The target is a STAS/SEC14 domain-containing protein from Alphaproteobacteria.

Target sequence: MPLFWTLDHQERLLTAAAVGDVTRHDSDTFLDALEAAGVDAMAYRKLFDGSRGYTAMTANDLLALGVRIRGFHAQGPMGPLAVVTPPGQGDLVARILGVLAAADRPMRMFREIAPARRWIAAQAKVSISDHAGST

Starting minibinder sequence: GYKYKLTREDVKFQAELLAKGQEDIVNLVKENPKEFGVHLKGIKLAFKDYIKGIKRSVKEYGIILSKKEKKDLKKMKRLDKEINSLN

Backbone model:
Amino acid sequence: MPLFWTLDHQERLLTAAAVGDVTRHDSDTFLDALEAAGVDAMAYRKLFDGSRGYTAMTANDLLALGVRIRGFHAQGPMGPLAVVTPPGQGDLVARILGVLAAADRPMRMFREIAPARRWIAAQAKVSISDHAGST
Amino acid sequence: GYKYKLTREDVKFQAELLAKGQEDIVNLVKENPKEFGVHLKGIKLAFKDYIKGIKRSVKEYGIILSKKEKKDLKKMKRLDKEINSLN
Repeated sequence: MPLFWTLDHQERLLTAAAVGDVTRHDSDTFLDALEAAGVDAMAYRKLFDGSRGYTAMTANDLLALGVRIRGFHAQGPMGPLAVVTPPGQGDLVARILGVLAAADRPMRMFREIAPARRWIAAQAKVSISDHAGST
Repeated sequence: GYKYKLTREDVKFQAELLAKGQEDIVNLVKENPKEFGVHLKGIKLAFKDYIKGIKRSVKEYGIILSKKEKKDLKKMKRLDKEINSLN
């Protein structure tokens, strides 16, 4: 399985790593798990380490995934996202997925994990219960 | 509900990313409309929301856009008009 993820409920942080060839099925499985975790988990800060990953997905696959990720924004707030891109392949893939994933949240792309960790750690931990008290 | 406070640097990064990525997506759809047309409704909604999101943050938090950010936002608006003209 080339996608690995954990949910740290205390830190309100989703950490994911791609190692090797990430397929459409791998990506859908990850998104299914995120959706099953519920709208509160979608508000978690997210660190996606793609530095050891690559993909043979088509542009059609990437668009379908991006539109699906965009659909999550309709369910509730999406948390800040840090993405670590692999050298050489990530620019178009990151732009398509990043564009469709980015709206209404802070987002950054990095070439290395250390600065990505520092940035995501500085982002606010937001929960659904906080939204019930805000306007 | 909760609205994320986008810093000045967040707006800079996101306008640049979105202007480039919107162009990539428009080019993909124009080159293969039968293949990518199924995504067109979702893409059109996303492009509109990106512009609204940046404008909301700028107004609400008093962000002063640089010349580059204004240029990037203008490009985003042009690409939004362009994607909405596709069937």

All structures and binding effects here are computational predictions, not experimental measurements.

The first mutant is T7R+L17F. Binder T7, in the N-terminal loop, grazes target R108, while L17 in helix 1 rests against target R95 and V99. Predicted binding is essentially unchanged, so the starting design stays. The binder shifts: F17 meets target T85, A94, R95 and M109, and R7 forms a salt bridge with target E112 but sits near the like-charged R118. Binder Y2 and Y4 lose some original contacts, so gains and losses may cancel.

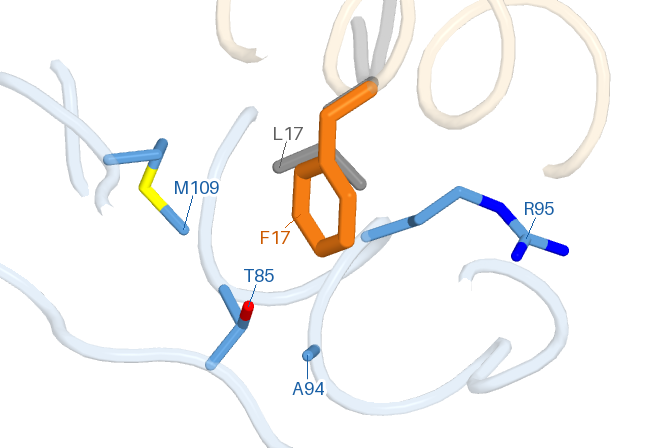
L17F with the old binder laid onto the new pose, showing the old side chain in gray, the new one in orange and target T85, A94, R95 and M109 in blue. In every panel, a dashed line is a polar contact in that particular model; a bond that most other predictions lack is treated as absent in the text.

G1Q+H39S changes the binder's first residue, which skims the target's C-terminal tail, and a helix 2 histidine that hydrogen-bonds to target N60 and lies against L63 and A64. The predicted effect is neutral, and neither edit is kept. Q1 finds no lasting partner and S39 only brushes the target, suggesting that the histidine is dispensable in this setting.

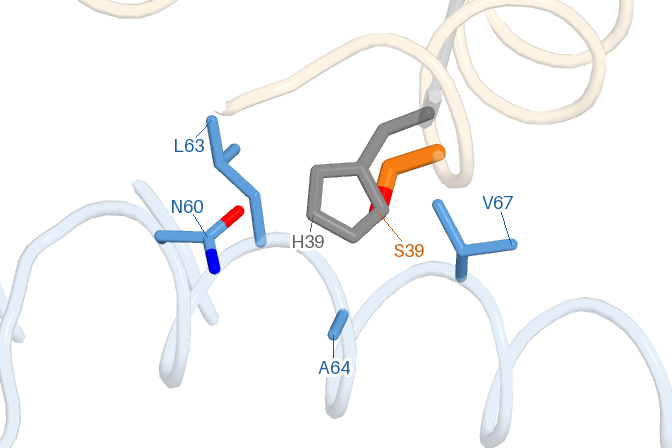
H39S beside target N60, L63, A64 and V67.

Y2Q+D10A replaces a loop tyrosine lying against target V126 and H131, and a helix 1 aspartate that touches target P106 and forms a salt bridge with R108. This mutant underperforms badly in silico. Neither new residue holds a contact, and binder L6 loses target P106. Losing the ring, the charge pair or both could be responsible.

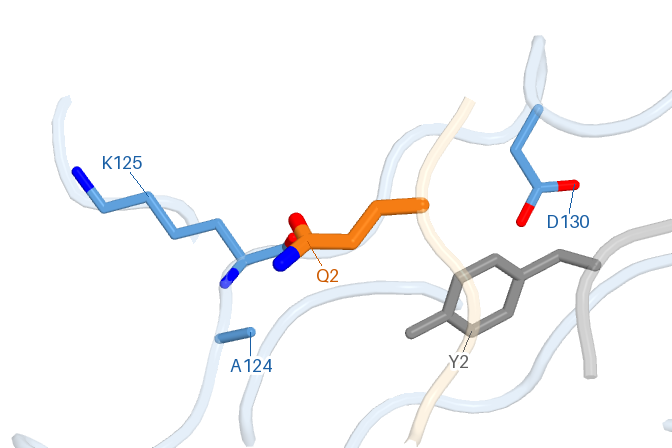
Y2Q near target A124, K125 and D130, with the old binder laid onto the new pose.

In L28R+I43M, the helix 1 leucine starts against target A59, and the helix 2 isoleucine just reaches target L63 and V67. Predicted binding is greatly reduced. R28 still meets target A59 and M43 settles against target L63, while binder L17 loses target V99. These small changes hardly explain the drop, though a charge beside a nonpolar patch may be costly.

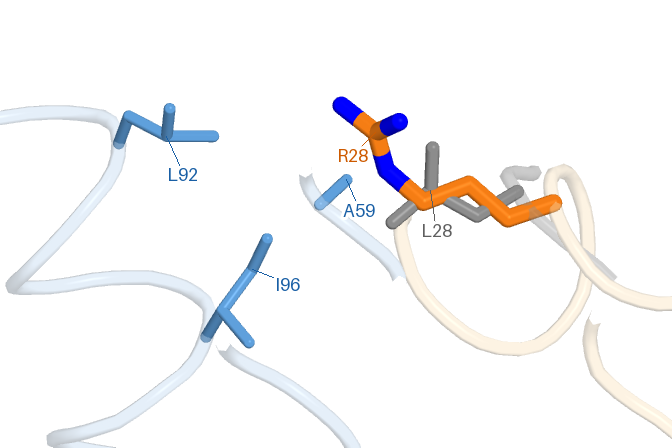
L28R with target A59, L92 and I96.

Q14R+G21M alters helix 1, where Q14 hydrogen-bonds to the backbone of target R105 and G21 lightly touches target R95 and V99. The pair is predicted to weaken binding. R14 bonds to the target's A103 backbone and pairs with D104, and M21 covers target G98 and V99. However, binder L17 and L18 lose target V99, and binder I25 loses target L100, so the new contacts may come at the expense of existing hydrophobic packing.

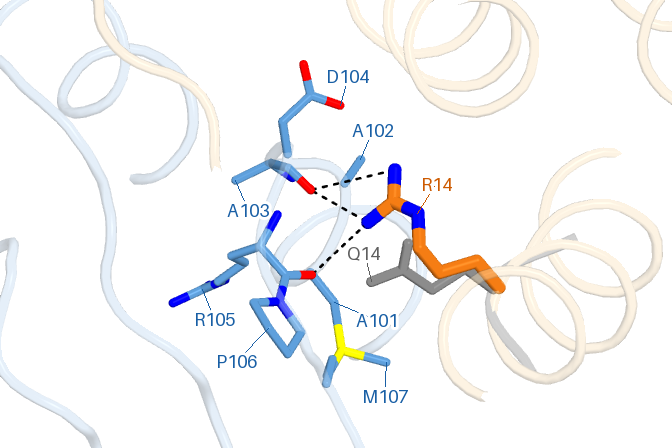
Q14R alongside target residues A101 to M107.

D10Y+G21E removes the binder's salt bridge to target R108 and puts an acid in place of the glycine facing target R95 and V99. The predicted effect is strongly negative. The binder cannot be placed reliably, so there are no new contacts to interpret. The lost charge pair and crowding at position 21 are both plausible causes.

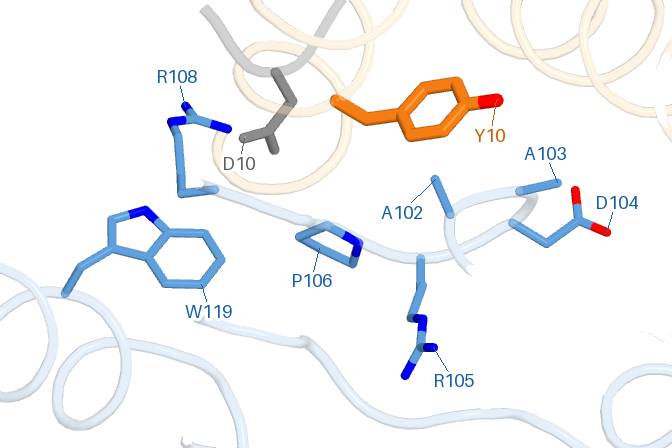
D10Y laid onto the earlier design's pose, near target A102 to P106, R108 and W119.

G1Q+D10K changes the glycine near the target's tail and reverses the charge that pairs with target R108. Predicted binding falls sharply. Q1 has no stable contact, K10 turns to target D104 and R105, and binder Y2 and Y4 lose part of their packing. Since G1Q is tolerated alongside H39S, D10K is the likelier cause: the aspartate may help hold the neighboring loop in position.

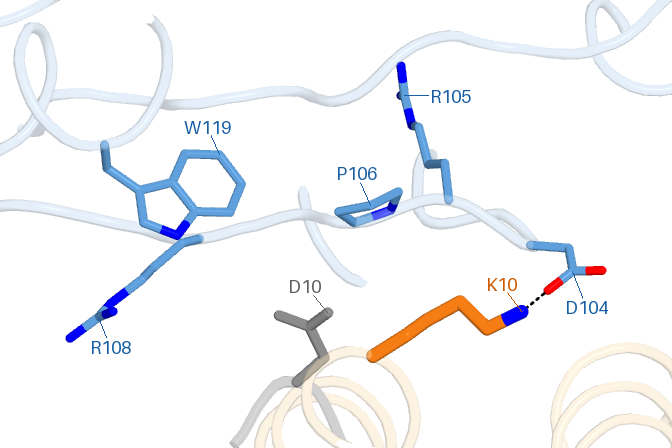
D10K among target D104, R105, P106, R108 and W119.

T7Y is a single edit to the loop threonine at the edge of target R108. It is predicted to weaken binding severely, and no dependable binding arrangement emerges. Contacts offer no explanation. Arginine is tolerated here alongside L17F, so size alone is unlikely to be the problem.

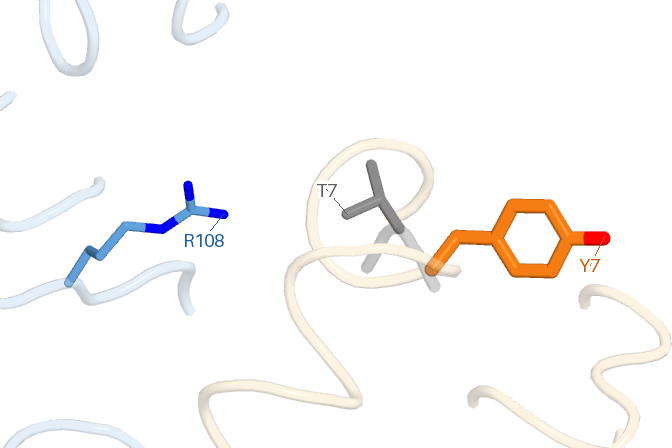
T7Y next to target R108.

Q14I+G21D replaces the glutamine bonded to the target's R105 backbone and the glycine close to target R95 and V99. The mutant underperforms by a wide margin in silico, and its position on the target is uncertain. An isoleucine side chain cannot make the hydrogen bond, and aspartate may fit poorly beside target V99, but their effects cannot be separated.

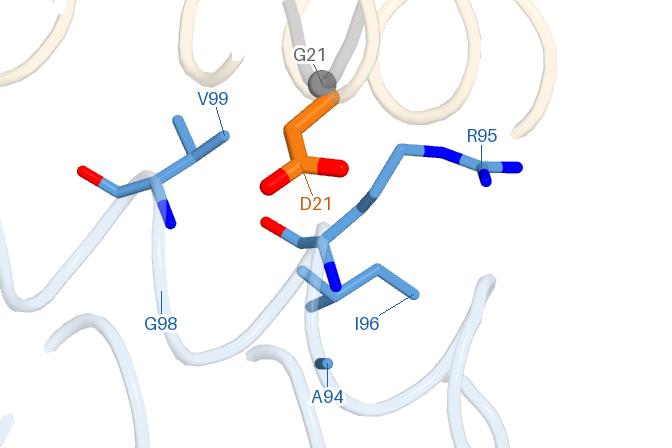
G21D laid onto the earlier design's pose, with target A94, R95, I96, G98 and V99.

I25L+Y50H edits both helices. Binder I25 nestles among target L63, V99 and L100, while binder Y50 hydrogen-bonds to the target backbone at V99 and L100 and leans on V99 and A103. Predicted binding is about the same, and the starting design remains the best design so far. L25 contacts target I96 and V99, and H50 keeps the V99 backbone bond, so each probably preserves enough of the original chemistry.

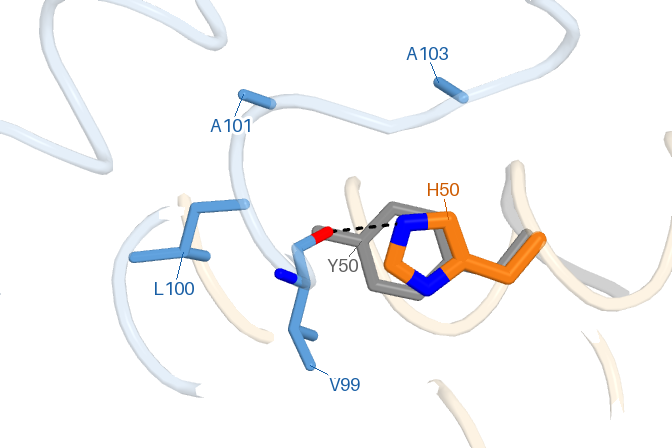
Y50H facing target V99, L100, A101 and A103.

Y2V+I25Y shrinks the loop residue on target V126 and H131 and enlarges the helix 1 residue on target L63, V99 and L100. The predicted effect is large and negative. V2 retains only target H131. Y25 adds hydrogen bonds to the target's R95 and I96 backbone, but binder Y50 loses its bond to target L100. Poorer loop packing or excess bulk at position 25 may outweigh the additions.

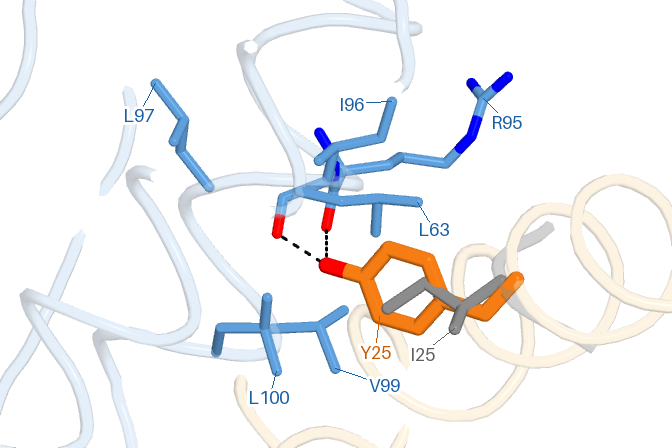
I25Y surrounded by target L63, R95, I96, L97, V99 and L100.

L17F+N32D changes the leucine on target R95 and V99, and an asparagine between the binder's helices that has no regular target partner. Predicted binding is improved, and both edits are carried forward. F17 spans target R95, G98, V99, M107 and M109, binder Q14 gains a bond to the target's M107 backbone, and D32 stays clear of the interface. A ring reaching the methionines is a plausible reason, although L17F is never tested alone and gives no net gain with T7R.

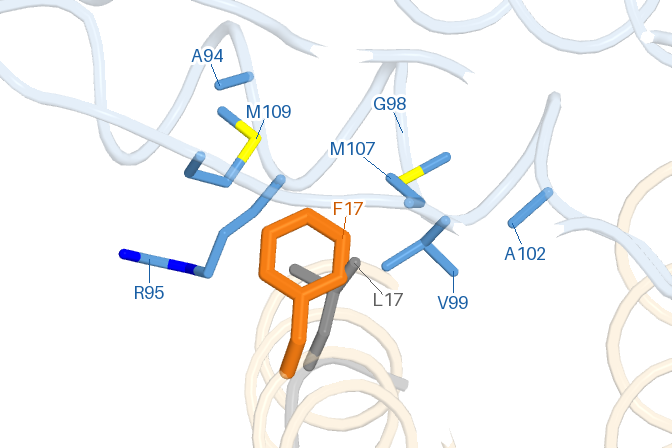
L17F with target A94, R95, G98, V99, A102, M107 and M109.

K20R, made on this new background, swaps a helix 1 lysine in marginal contact with target R95. It performs on a par with the best design so far in silico and is not kept. R20 lies against target R95, where repulsion between the positive charges may offset the closer packing.

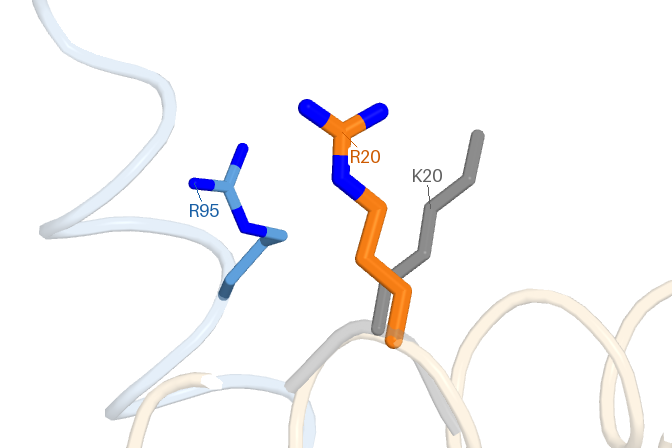
K20R beside target R95.

D10L+R56S replaces the binder residues that form salt bridges with target R108 and D104, from helices 1 and 2 respectively. Predicted binding is much reduced. L10 moves against target D104 and R105, S56 holds no contact, and binder Y4 comes away from target G79, P80 and P106. This fits an anchoring role for D10, though losing R56 may also matter.

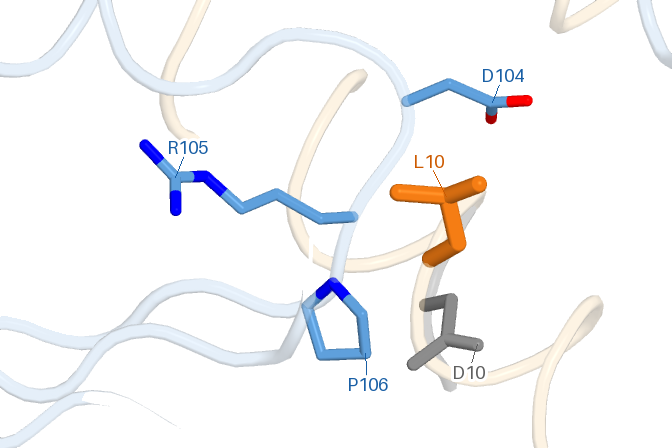
D10L near target D104, R105 and P106, with the old binder laid onto the new pose.

E23K+F36N reverses a helix 1 charge that makes no sustained target contact and replaces a helix 2 ring lying across target A59, N60 and L63. The mutant outperforms the best design so far in silico, and both edits are retained. N36 keeps target L63 and hydrogen-bonds to the N60 backbone, while binder Q14 loses its bond to target M107. A small amide may suit this partly polar spot, but K23 could also contribute through overall charge or helix stability.

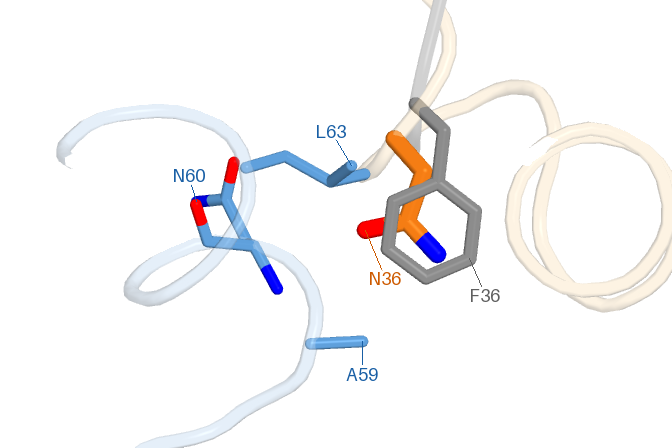
F36N opposite target A59, N60 and L63.

Y50N replaces the helix 2 tyrosine, which at this stage bonds to the target's V99 backbone and rests on V99 and A103. The edit is predicted to strengthen binding and is carried forward. N50 hydrogen-bonds to the backbone of both residues. Binder Q22, I25 and A46 gain contacts with target V99, I96 and L100 respectively, while binder L6, D10 and F17 give up some packing. The compact amide probably lets the helices settle closer while making a bond to target A103 that neither tyrosine nor histidine makes.

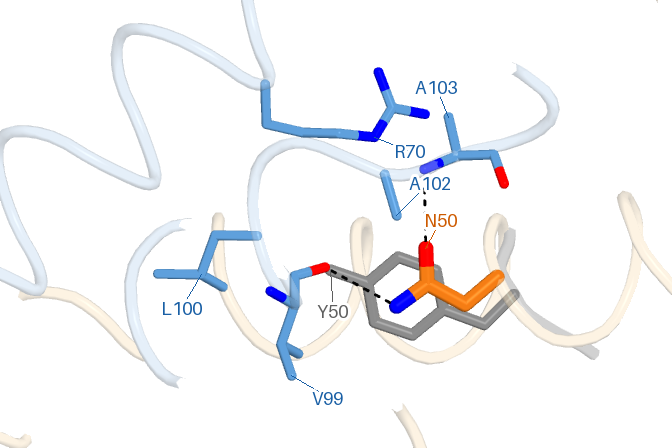
Y50N with target R70, V99, L100, A102 and A103.

Q22L+H39Q changes the helix 1 glutamine now touching target V99 and the histidine that bonds to target N60 and lies against L63 and A64. The predicted effect is negative, and the edits are dropped. L22 still touches target V99, and Q39 contacts target L63, A64 and V67 without bonding to N60. Binder K20, I25 and F47 also lose contacts. Because H39S is tolerated in the earlier background, the missing bonds may not be the whole explanation.

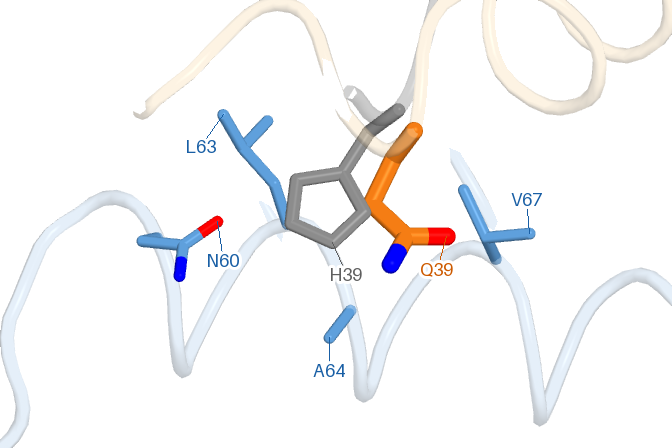
H39Q beside target N60, L63, A64 and V67.

The best design overall is L17F+E23K+N32D+F36N+Y50N. It far outperforms the starting design in silico, and its interface is predicted with confidence.

Final sequence: GYKYKLTREDVKFQAEFLAKGQKDIVNLVKEDPKENGVHLKGIKLAFKDNIKGIKRSVKEYGIILSKKEKKDLKKMKRLDKEINSLN

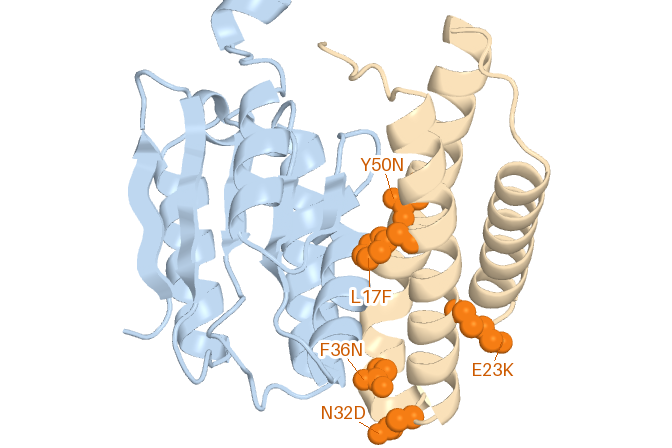
The whole final complex, with the target in pale blue, the binder in pale orange and side chains that differ from the start as orange spheres.

The predictions favor a binder with a hydrophobic helix 1 face: aromatic F13 and F17 against target M107 and M109, and aliphatic L18, I25 and L28 over the target patch formed by A59, L63, I96, V99 and L100. In the N-terminal loop, binder Y2 lays its ring on target V126 and H131, and binder Y4 covers the surface around target P80 and P106.

Around this core, they favor amides that bond to the target backbone: binder Q14 to target R105 and M107, N36 to target N60, and N50 to target V99 and A103. Of the retained edits, only Y50N shows its predicted benefit in isolation. Binder H39 also bonds to target N60, and binder D10, D24, D49 and R56 pair with target R108, R95, R70 and D104 respectively. The acid at position 10 has the most support, since every mutant lacking it fares far worse in silico, although each carries a second edit.

The predictions argue against tyrosine at binder position 7. With less certainty, because the edits come in pairs, they also argue against replacing Y2 or Q14, or placing a bulky or acidic side chain at 21, tyrosine at 25 or arginine at 28. Added contacts alone do not ensure better predicted binding, particularly when they displace the packing of neighboring residues.